Side-chain edits in a nanobody against a rhodanese domain

The starting design is a 124-residue nanobody for which the model finds no dependable position on its target, a rhodanese domain-containing protein from a Hyphomicrobiaceae bacterium. All structures and outcomes here are computed, and none is measured.

Target sequence: MSTTAQIPDRVHPQEAHKLMQDAGLVLIDIRTEGEWMRSGIAEGAITLTAAGPEFVEHVLELLGNDKTKPFALICASGNRSAHVQRFMQAHGFTQAVNVVEGMTGGFGAGPGWILRGLPTVPYHHRRTG

Starting nanobody: QVQLQESGGGLEQAGDSLRLSCAASGLTDDVLESGWFRQAPGKEREFVAYIEVDGGFPYYTNSVKGRFTISRDNAKNTVYLQMNSLKPEDTAVYYCARHVLVVVGGRISLENYWGQGTQVTVSS

The predicted pose of the binder on its target:
Amino acid sequence: MSTTAQIPDRVHPQEAHKLMQDAGLVLIDIRTEGEWMRSGIAEGAITLTAAGPEFVEHVLELLGNDKTKPFALICASGNRSAHVQRFMQAHGFTQAVNVVEGMTGGFGAGPGWILRGLPTVPYHHRRTG
Amino acid sequence: QVQLQESGGGLEQAGDSLRLSCAASGLTDDVLESGWFRQAPGKEREFVAYIEVDGGFPYYTNSVKGRFTISRDNAKNTVYLQMNSLKPEDTAVYYCARHVLVVVGGRISLENYWGQGTQVTVSS
């Protein structure tokens, strides 16, 4: 069996964490820098705000120019990442996955990455100097 | 002592517009999301709209899309719901809510604060 078996279209935070550990799932936190600074980010996540005309190209670069590589999107509550997931799928990223509940949960979204006790790290503002 | 105060409710005719406001006081922690919910007589409270504070994508329940707009004025610590093309089905008590990240003694918690509600009545 291939070790690259298809992953679900949507996953809970615990499932995303396990897939990162066991299968090297790329996790992209699409929130803003302010959100990262306030809550921290999931340990091992890549920060890339879903904004601006080059977002799709930046995701492609993160995936080694391979649109078939699975990756997961996480935001605050799962809503933004669901919309971005559909947008990425329309651009040929057929293995884009939404992390439901997001980092912090929200109105009607479950507890999220943080209240589920999954590992986080602080975010520090990146400087190019 | 977080307090959320809704205002702007009232009696309207179908097709009219109404703007709700929700001012917050005593809120010094990080607001993550602001939202509106409503509860019609004999029904459970239902989601209407929410907006994230930073870079927020607004989200609406299907029955209000294209008619309602959520917005915020951070300088006034106020969230608005512009309700256009009102229908009798929009009759409800409208509650504002804030989803907040609170840090106490190095521990992070996530809290929801609610207003007391404002009545919107739409007659046909």
């Amino acid at each position: 069996m291939s070790t690259t078996a298809q992953i679900p279209d949507r996953v809970h935070p615990q499932e995303a964490h396990k897939l990162m550990q066991d299968a090297g799932l790329v996790l992209i936190d699409i929130r803003t820098e302010g959100e990262w600074m306030r809550s921290g980010i999931a340990e091992g996540a890549i920060t890339l705000t879903a904004a601006g005309p080059e977002f799709v190209e930046h995701v492609l670069e993160l995936l080694g120019n391979d649109k078939t590589k699975p990756f997961a999107l996480i935001c605050a509550s799962g809503n933004r990442s669901a919309h971005v997931q559909r947008f990425m799928q329309a651009h040929g990223f057929t293995q884009a996955v939404n992390v439901v509940e997001g980092m912090t949960g929200g109105f009607g979204a479950g507890p999220g990455w943080i209240l589920r006790g999954l590992p986080t790290v602080p975010y520090h503002h990146r400087r190019t100097g | 002592q977080v307090q959320l105060q809704e205002s702007g409710g009232g009696l309207e005719q179908a097709g009219d517009s109404l703007r709700l406001s929700c001012a917050a006081s005593g809120l010094t922690d990080d607001v993550l999301e602001s939202g509106w919910f409503r509860q019609a007589p004999g029904k459970e409270r239902e989601f209407v709209a929410y907006i994230e504070v930073d870079g927020g994508f607004p989200y609406y329940t299907n029955s209000v899309k294209g008619r309602f707009t959520i917005s915020r004025d951070n300088a006034k610590n106020t969230v608005y719901l512009q309700m256009n093309s009102l229908k009798p089905e929009d009759t409800a008590v409208y509650y504002c809510a804030r989803h907040v990240l609170v840090v106490v003694g190095g521990r992070i918690s996530l809290e929801n604060y609610w207003g007391q509600g404002t009545q919107v009545t739409v007659s046909s």

Numbering runs sequentially along each chain, following no antibody scheme, and residues belong to the nanobody unless assigned to the target. Each variant is built from and compared with the reference, the best design so far.

Variant 1. Tyrosine replaces Ser34 in CDR1 and proline replaces Asp54 in CDR2, while CDR3 takes valine in place of Leu110 and tyrosine in place of Asn112. None of the original residues has an assignable contact. Predicted binding is essentially unchanged. The placement remains uncertain, and the starting design stays the reference.

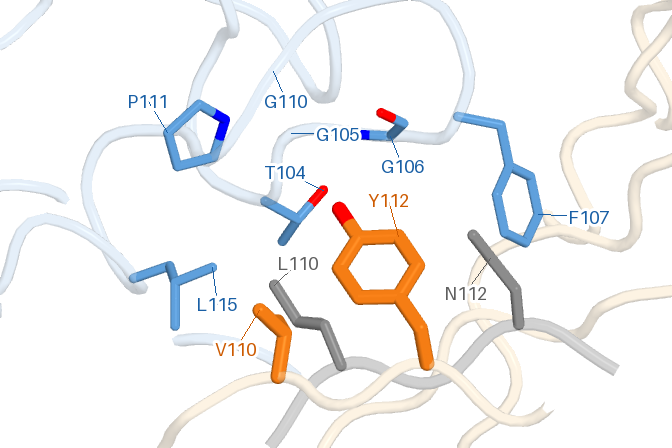
Valine at 110 and tyrosine at 112 are shown with target Thr104, Phe107 and Leu115, with old side chains gray, new ones orange and the target blue. The close-ups each come from a single predicted structure, whose polar contacts are dashed; the text counts only contacts that most of the models share.

Variant 2. CDR3 receives threonine in place of both Ser109 and Leu110, again without known contacts. The modelled interface improves, and this variant becomes the reference. The nanobody now has a defined position, with Thr110 against target Thr104 and Thr109 grazing target Ile114 and Leu115. Compact, partly polar side chains may suit this surface, though neither edit can be credited alone.

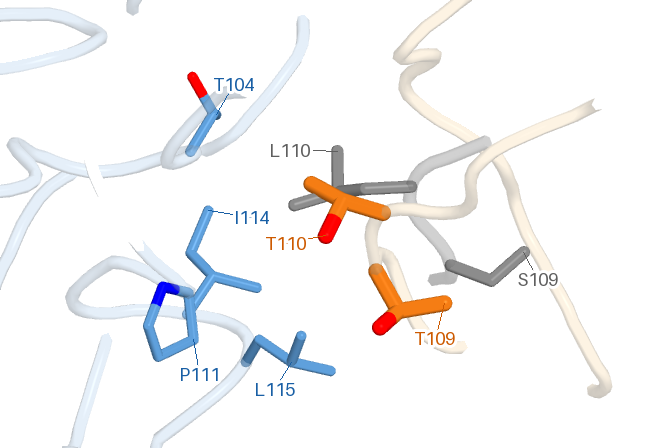
Threonines 109 and 110 appear with target Thr104, Ile114 and Leu115.

Variant 3. Tryptophan goes in place of Tyr50 (CDR2), which hydrogen-bonds to target Asn79 and lies against target Phe107. Isoleucine replaces Leu101 (CDR3), which rests on target Arg38 and Ser39. The variant scores far below the reference and is discarded. Its placement becomes unreliable, perhaps because the larger ring crowds the site or isoleucine branches too near the backbone.

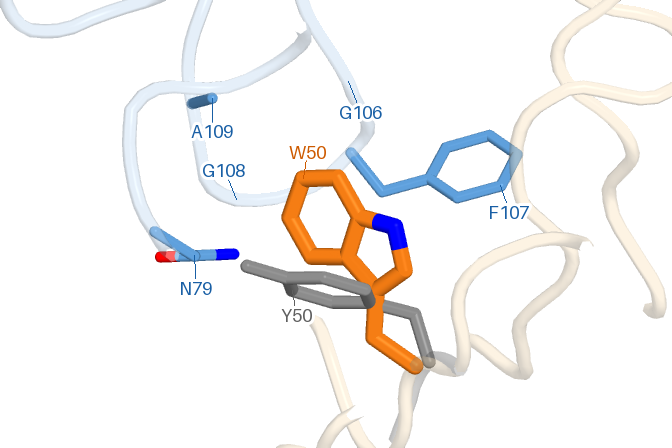
Tryptophan at 50, overlaid on the reference pose, is shown with target Asn79 and Phe107.

Variant 4. Asparagine replaces both Glu33 (CDR1) and His99 (CDR3). Both original residues pack against the target loop around Gly106 and Phe107, with Glu33 hydrogen-bonding to its backbone at Phe107, and His99 at Thr104 and Gly105. Predicted binding is sharply reduced, so the reference stands. No dependable pose remains. A glycine-rich loop offers exposed backbone, and histidine may cover and bond to it better than a small amide can.

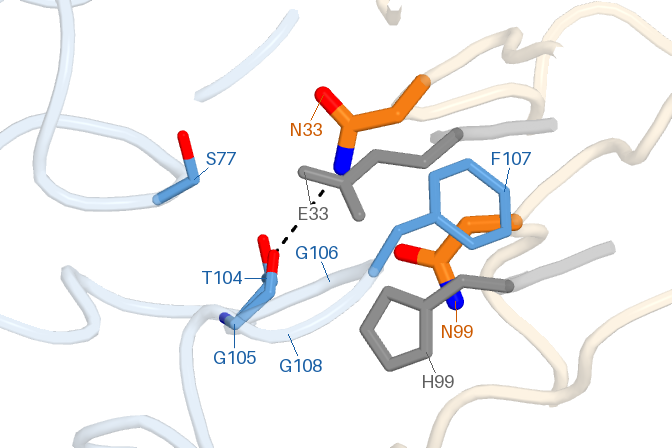
Asparagines 33 and 99 appear with the target loop from Thr104 to Gly108.

Variant 5. Aspartate replaces Ser34, which brushes target Phe107. Serine replaces Asp54, which forms a salt bridge with target Arg38 but also lies near the like-charged target Glu35. The modelled interface deteriorates, and both edits are dropped. The pose is uncertain. Removing an acid near arginine or adding one near a nonpolar ring could be responsible.

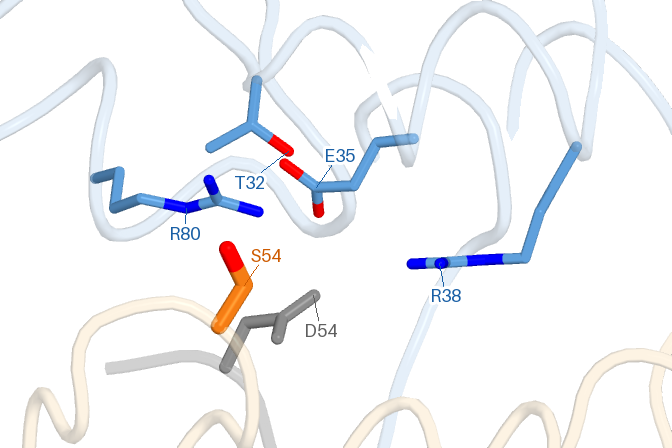
Serine at 54 is drawn with target Thr32, Glu35, Arg38 and Arg80.

Variant 6. CDR3 takes valine in place of Leu101, which touches target Arg38 and Ser39, and glycine in place of Ile108, which also touches that serine. This scores below the reference and is set aside. The model cannot place it reliably. Both edits remove hydrocarbon from the same target helix, and glycine may also loosen CDR3.

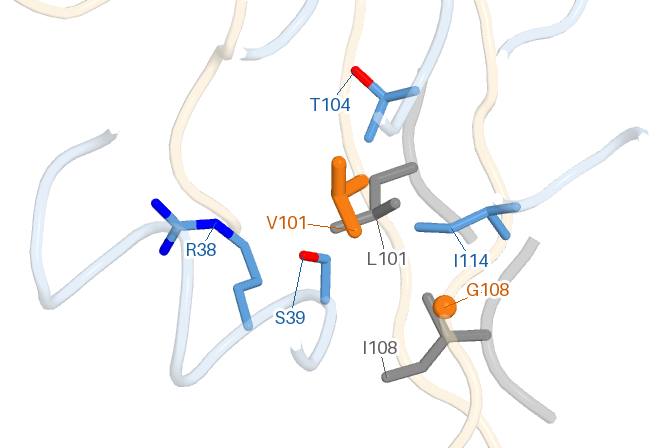
Valine at 101 and glycine at 108 are shown with target Arg38, Ser39 and Ile114.

Variant 7. Threonine replaces Glu33, with its packing and backbone bond to the target loop, and tryptophan replaces Ser34, at the edge of target Phe107. Predicted binding is about the same, and the reference is retained. Thr33 and Asn112 pack against that phenylalanine, while Trp34 only skims it. Glu52 loses a hydrogen bond to target Asn79. The bond from Glu33 also disappears, so it seems dispensable.

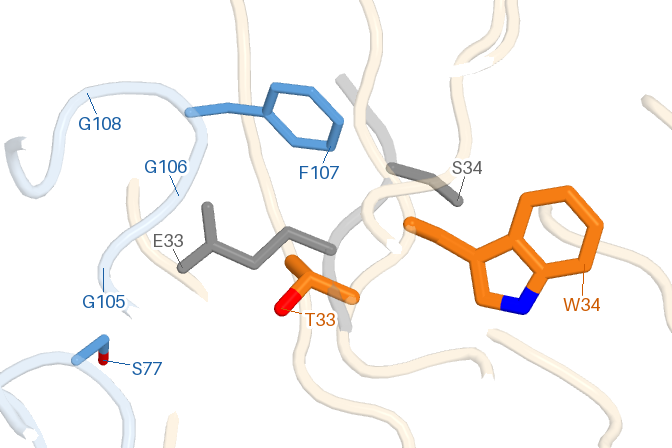
Threonine at 33 and tryptophan at 34 appear with target Gly106 and Phe107.

Variant 8. Methionine replaces Glu33 and Ser34, both beside target Phe107. Proline replaces Gly55 (CDR2) and arginine replaces Val104 (CDR3), neither of which has a lasting contact. The variant scores above the reference and succeeds it. Met33 packs on target Phe107, Met34 brushes it, and Arg104 finds no steady partner. Pro55 meets target Arg80, and Asp54 gains packing and a hydrogen bond at target Thr32. Added packing and a stiffer CDR2 may outweigh the loss of two links, from Asp30 to target Arg38 (a salt bridge) and from Glu52 to target Asn79.

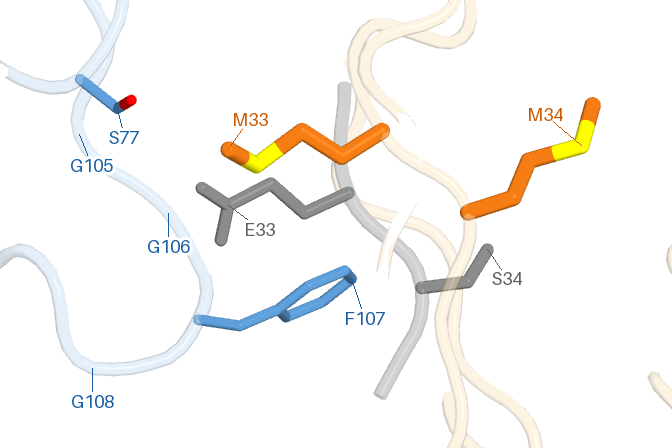
Methionines 33 and 34 are drawn with target Ser77, Gly106 and Phe107.

Variant 9. Arginine goes in place of Gly35 (CDR1), which just reaches target Phe107, and lysine in place of Asn112, which packs on it. The modelled interface deteriorates severely, and neither edit is kept. The defined pose is lost, plausibly because long, charged side chains are hard to accommodate around this ring.

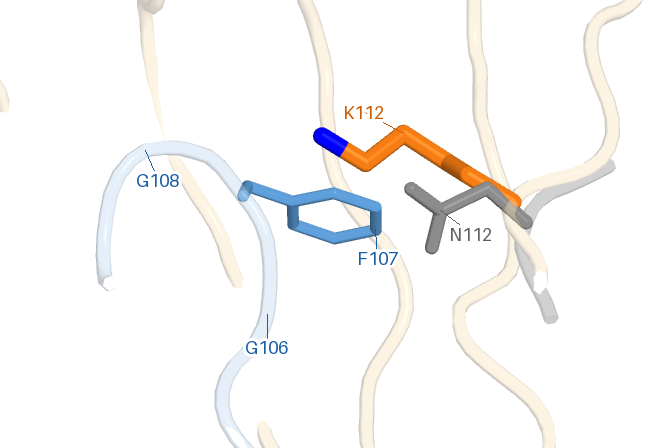
Lysine at 112, overlaid on the reference pose, appears with target Gly106, Phe107 and Gly108.

Variant 10. Phenylalanine replaces Glu52 (CDR2), which hydrogen-bonds to target Ser77 and forms a salt bridge with target Arg80. Tyrosine replaces Thr110, the neighbor of target Thr104. The result scores far below the reference, which stays. No reliable placement emerges. Phenylalanine cannot supply the acid's polar interactions, and tyrosine may be too bulky at 110.

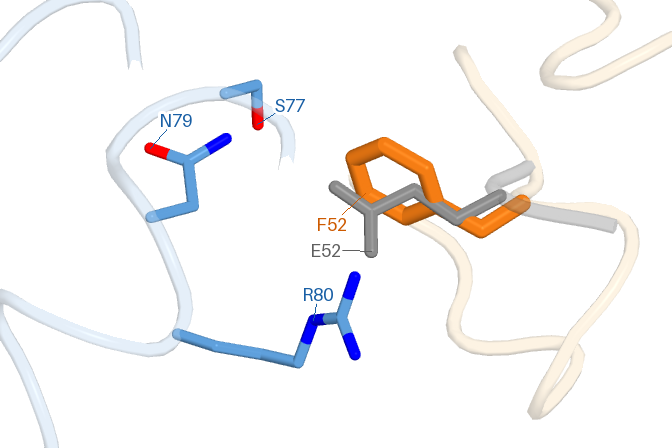
Phenylalanine at 52, overlaid on the reference pose, is shown with target Ser77, Asn79 and Arg80.

Variant 11. Threonine replaces Pro58 (CDR2) and isoleucine replaces Val102 (CDR3), at positions without consistent target contact. Predicted binding is greatly improved, making this the new reference. Neither new residue engages the target, but Phe57 now packs on target Asn79 and Ile108 on target Ile114, while Glu52 loses its bond to target Ser77. The effect is probably indirect, through loop shape.

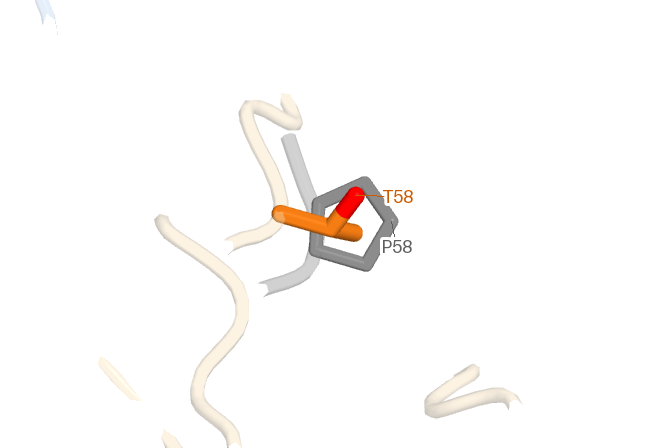
Threonine at 58 is shown, with no target residue near enough to draw.

Variant 12. Glutamine replaces Met34, isoleucine Tyr50, and methionine Ala97 (CDR3). All three original residues border target Phe107, and Tyr50 also hydrogen-bonds to target Ser77 and Asn79. Serine replaces Leu101, which lies on target Arg38 and Ser39. The modelled interface deteriorates greatly, and the edits are rejected. With no dependable pose, crowding at 97 and lost packing at 101 are only possible explanations.

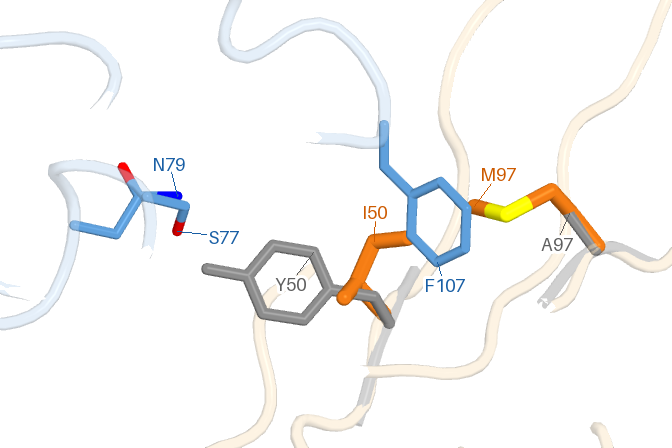
Isoleucine at 50 and methionine at 97, overlaid on the reference pose, appear with target Ser77, Asn79 and Phe107.

Variant 13. Threonine goes in place of Leu101, against target Arg38 and Ser39, and tryptophan in place of Asn112, against target Phe107. Predicted binding is strongly reduced, and the reference holds. The placement is again uncertain. Leucine's shape may matter, although every replacement for it comes with another edit, here a possibly oversized ring.

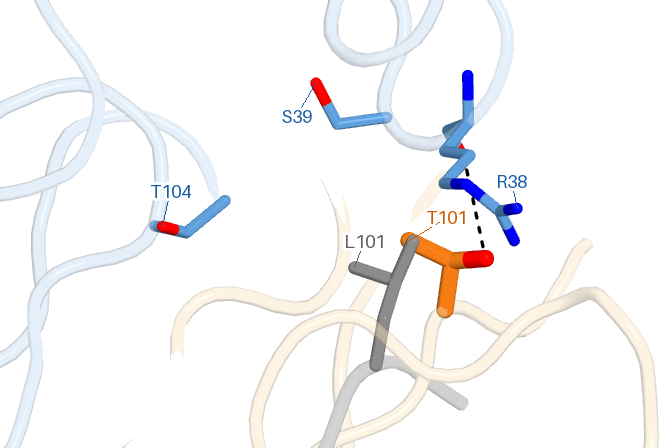
Threonine at 101 is drawn with target Arg38, Ser39 and Thr104.

Variant 14. Phenylalanine replaces Asp29 (CDR1) and lysine replaces Glu111 (CDR3). Neither acid touches the target consistently. The modelled interface improves, and the variant becomes the reference. The new residues also lack steady partners, so contacts do not explain the gain.

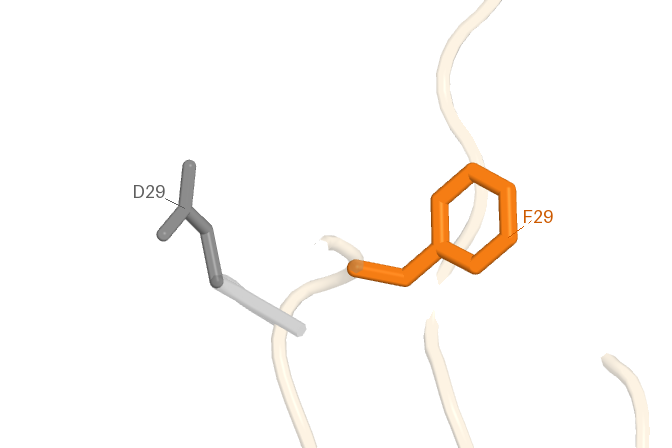
Phenylalanine at 29 is shown with the earlier binder overlaid on the variant's pose and no target residue near enough to draw.

Variant 15. Threonine replaces Tyr50, which bonds to target Ser77 and Asn79 and packs on target Phe107. Glutamate replaces Asp54, which touches target Thr32 and Glu35, hydrogen-bonding to the former, and pairs with target Arg38. The variant scores about level with the reference and is not adopted. Thr50 keeps only the packing. Glu54 keeps its packing and hydrogen bond but loses both the salt bridge and the close like-charge approach to target Glu35. Met33 gains contact with target Gly106, Glu52 regains target Ser77 and eases away from target Glu35, and Asp30 leaves target Arg38. Less repulsion may offset the lost bonds.

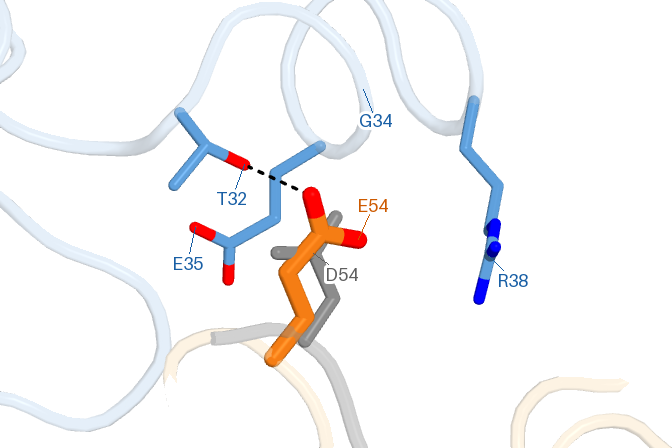
Glutamate at 54 appears with target Thr32, Glu35 and Arg38.

The best design is variant 14, which combines the edits of variants 2, 8, 11 and 14. It scores far above the start and has a confidently predicted interface.

Final nanobody: QVQLQESGGGLEQAGDSLRLSCAASGLTFDVLMMGWFRQAPGKEREFVAYIEVDPGFTYYTNSVKGRFTISRDNAKNTVYLQMNSLKPEDTAVYYCARHVLIVRGGRITTKNYWGQGTQVTVSS

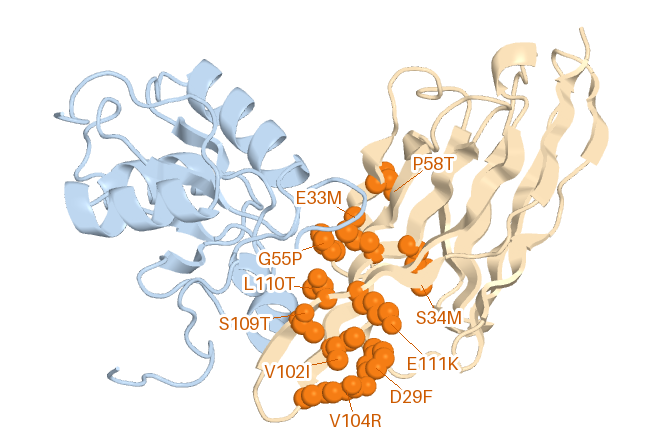
The final complex shows the target in pale blue, the nanobody in pale orange and the side chains that differ from the start as orange spheres.

The predictions favor enclosing target Phe107 with Met33, framework Phe37, Tyr50, Ala97, His99 and Asn112, with His99 also bonding to the target loop's backbone. They favor hydrophobic Leu101 and Ile108 toward target Arg38, Ser39 and Ile114, and compact Thr110 at target Thr104. In CDR2, acids at 52 and 54 suit the target's Arg80, Arg38 and Thr32, while Pro55, Phe57 and Tyr59 pack around target Asn79 and Arg80. Positions 33 and 34 tolerate variety, threonine can serve at 50, and residues outside the contact surface can help. Because edits always come in groups, the cautions are tentative: avoid added charge near target Phe107, bulk at 35, 97, 110 and 112, and the loss of His99, Leu101 or either CDR2 acid.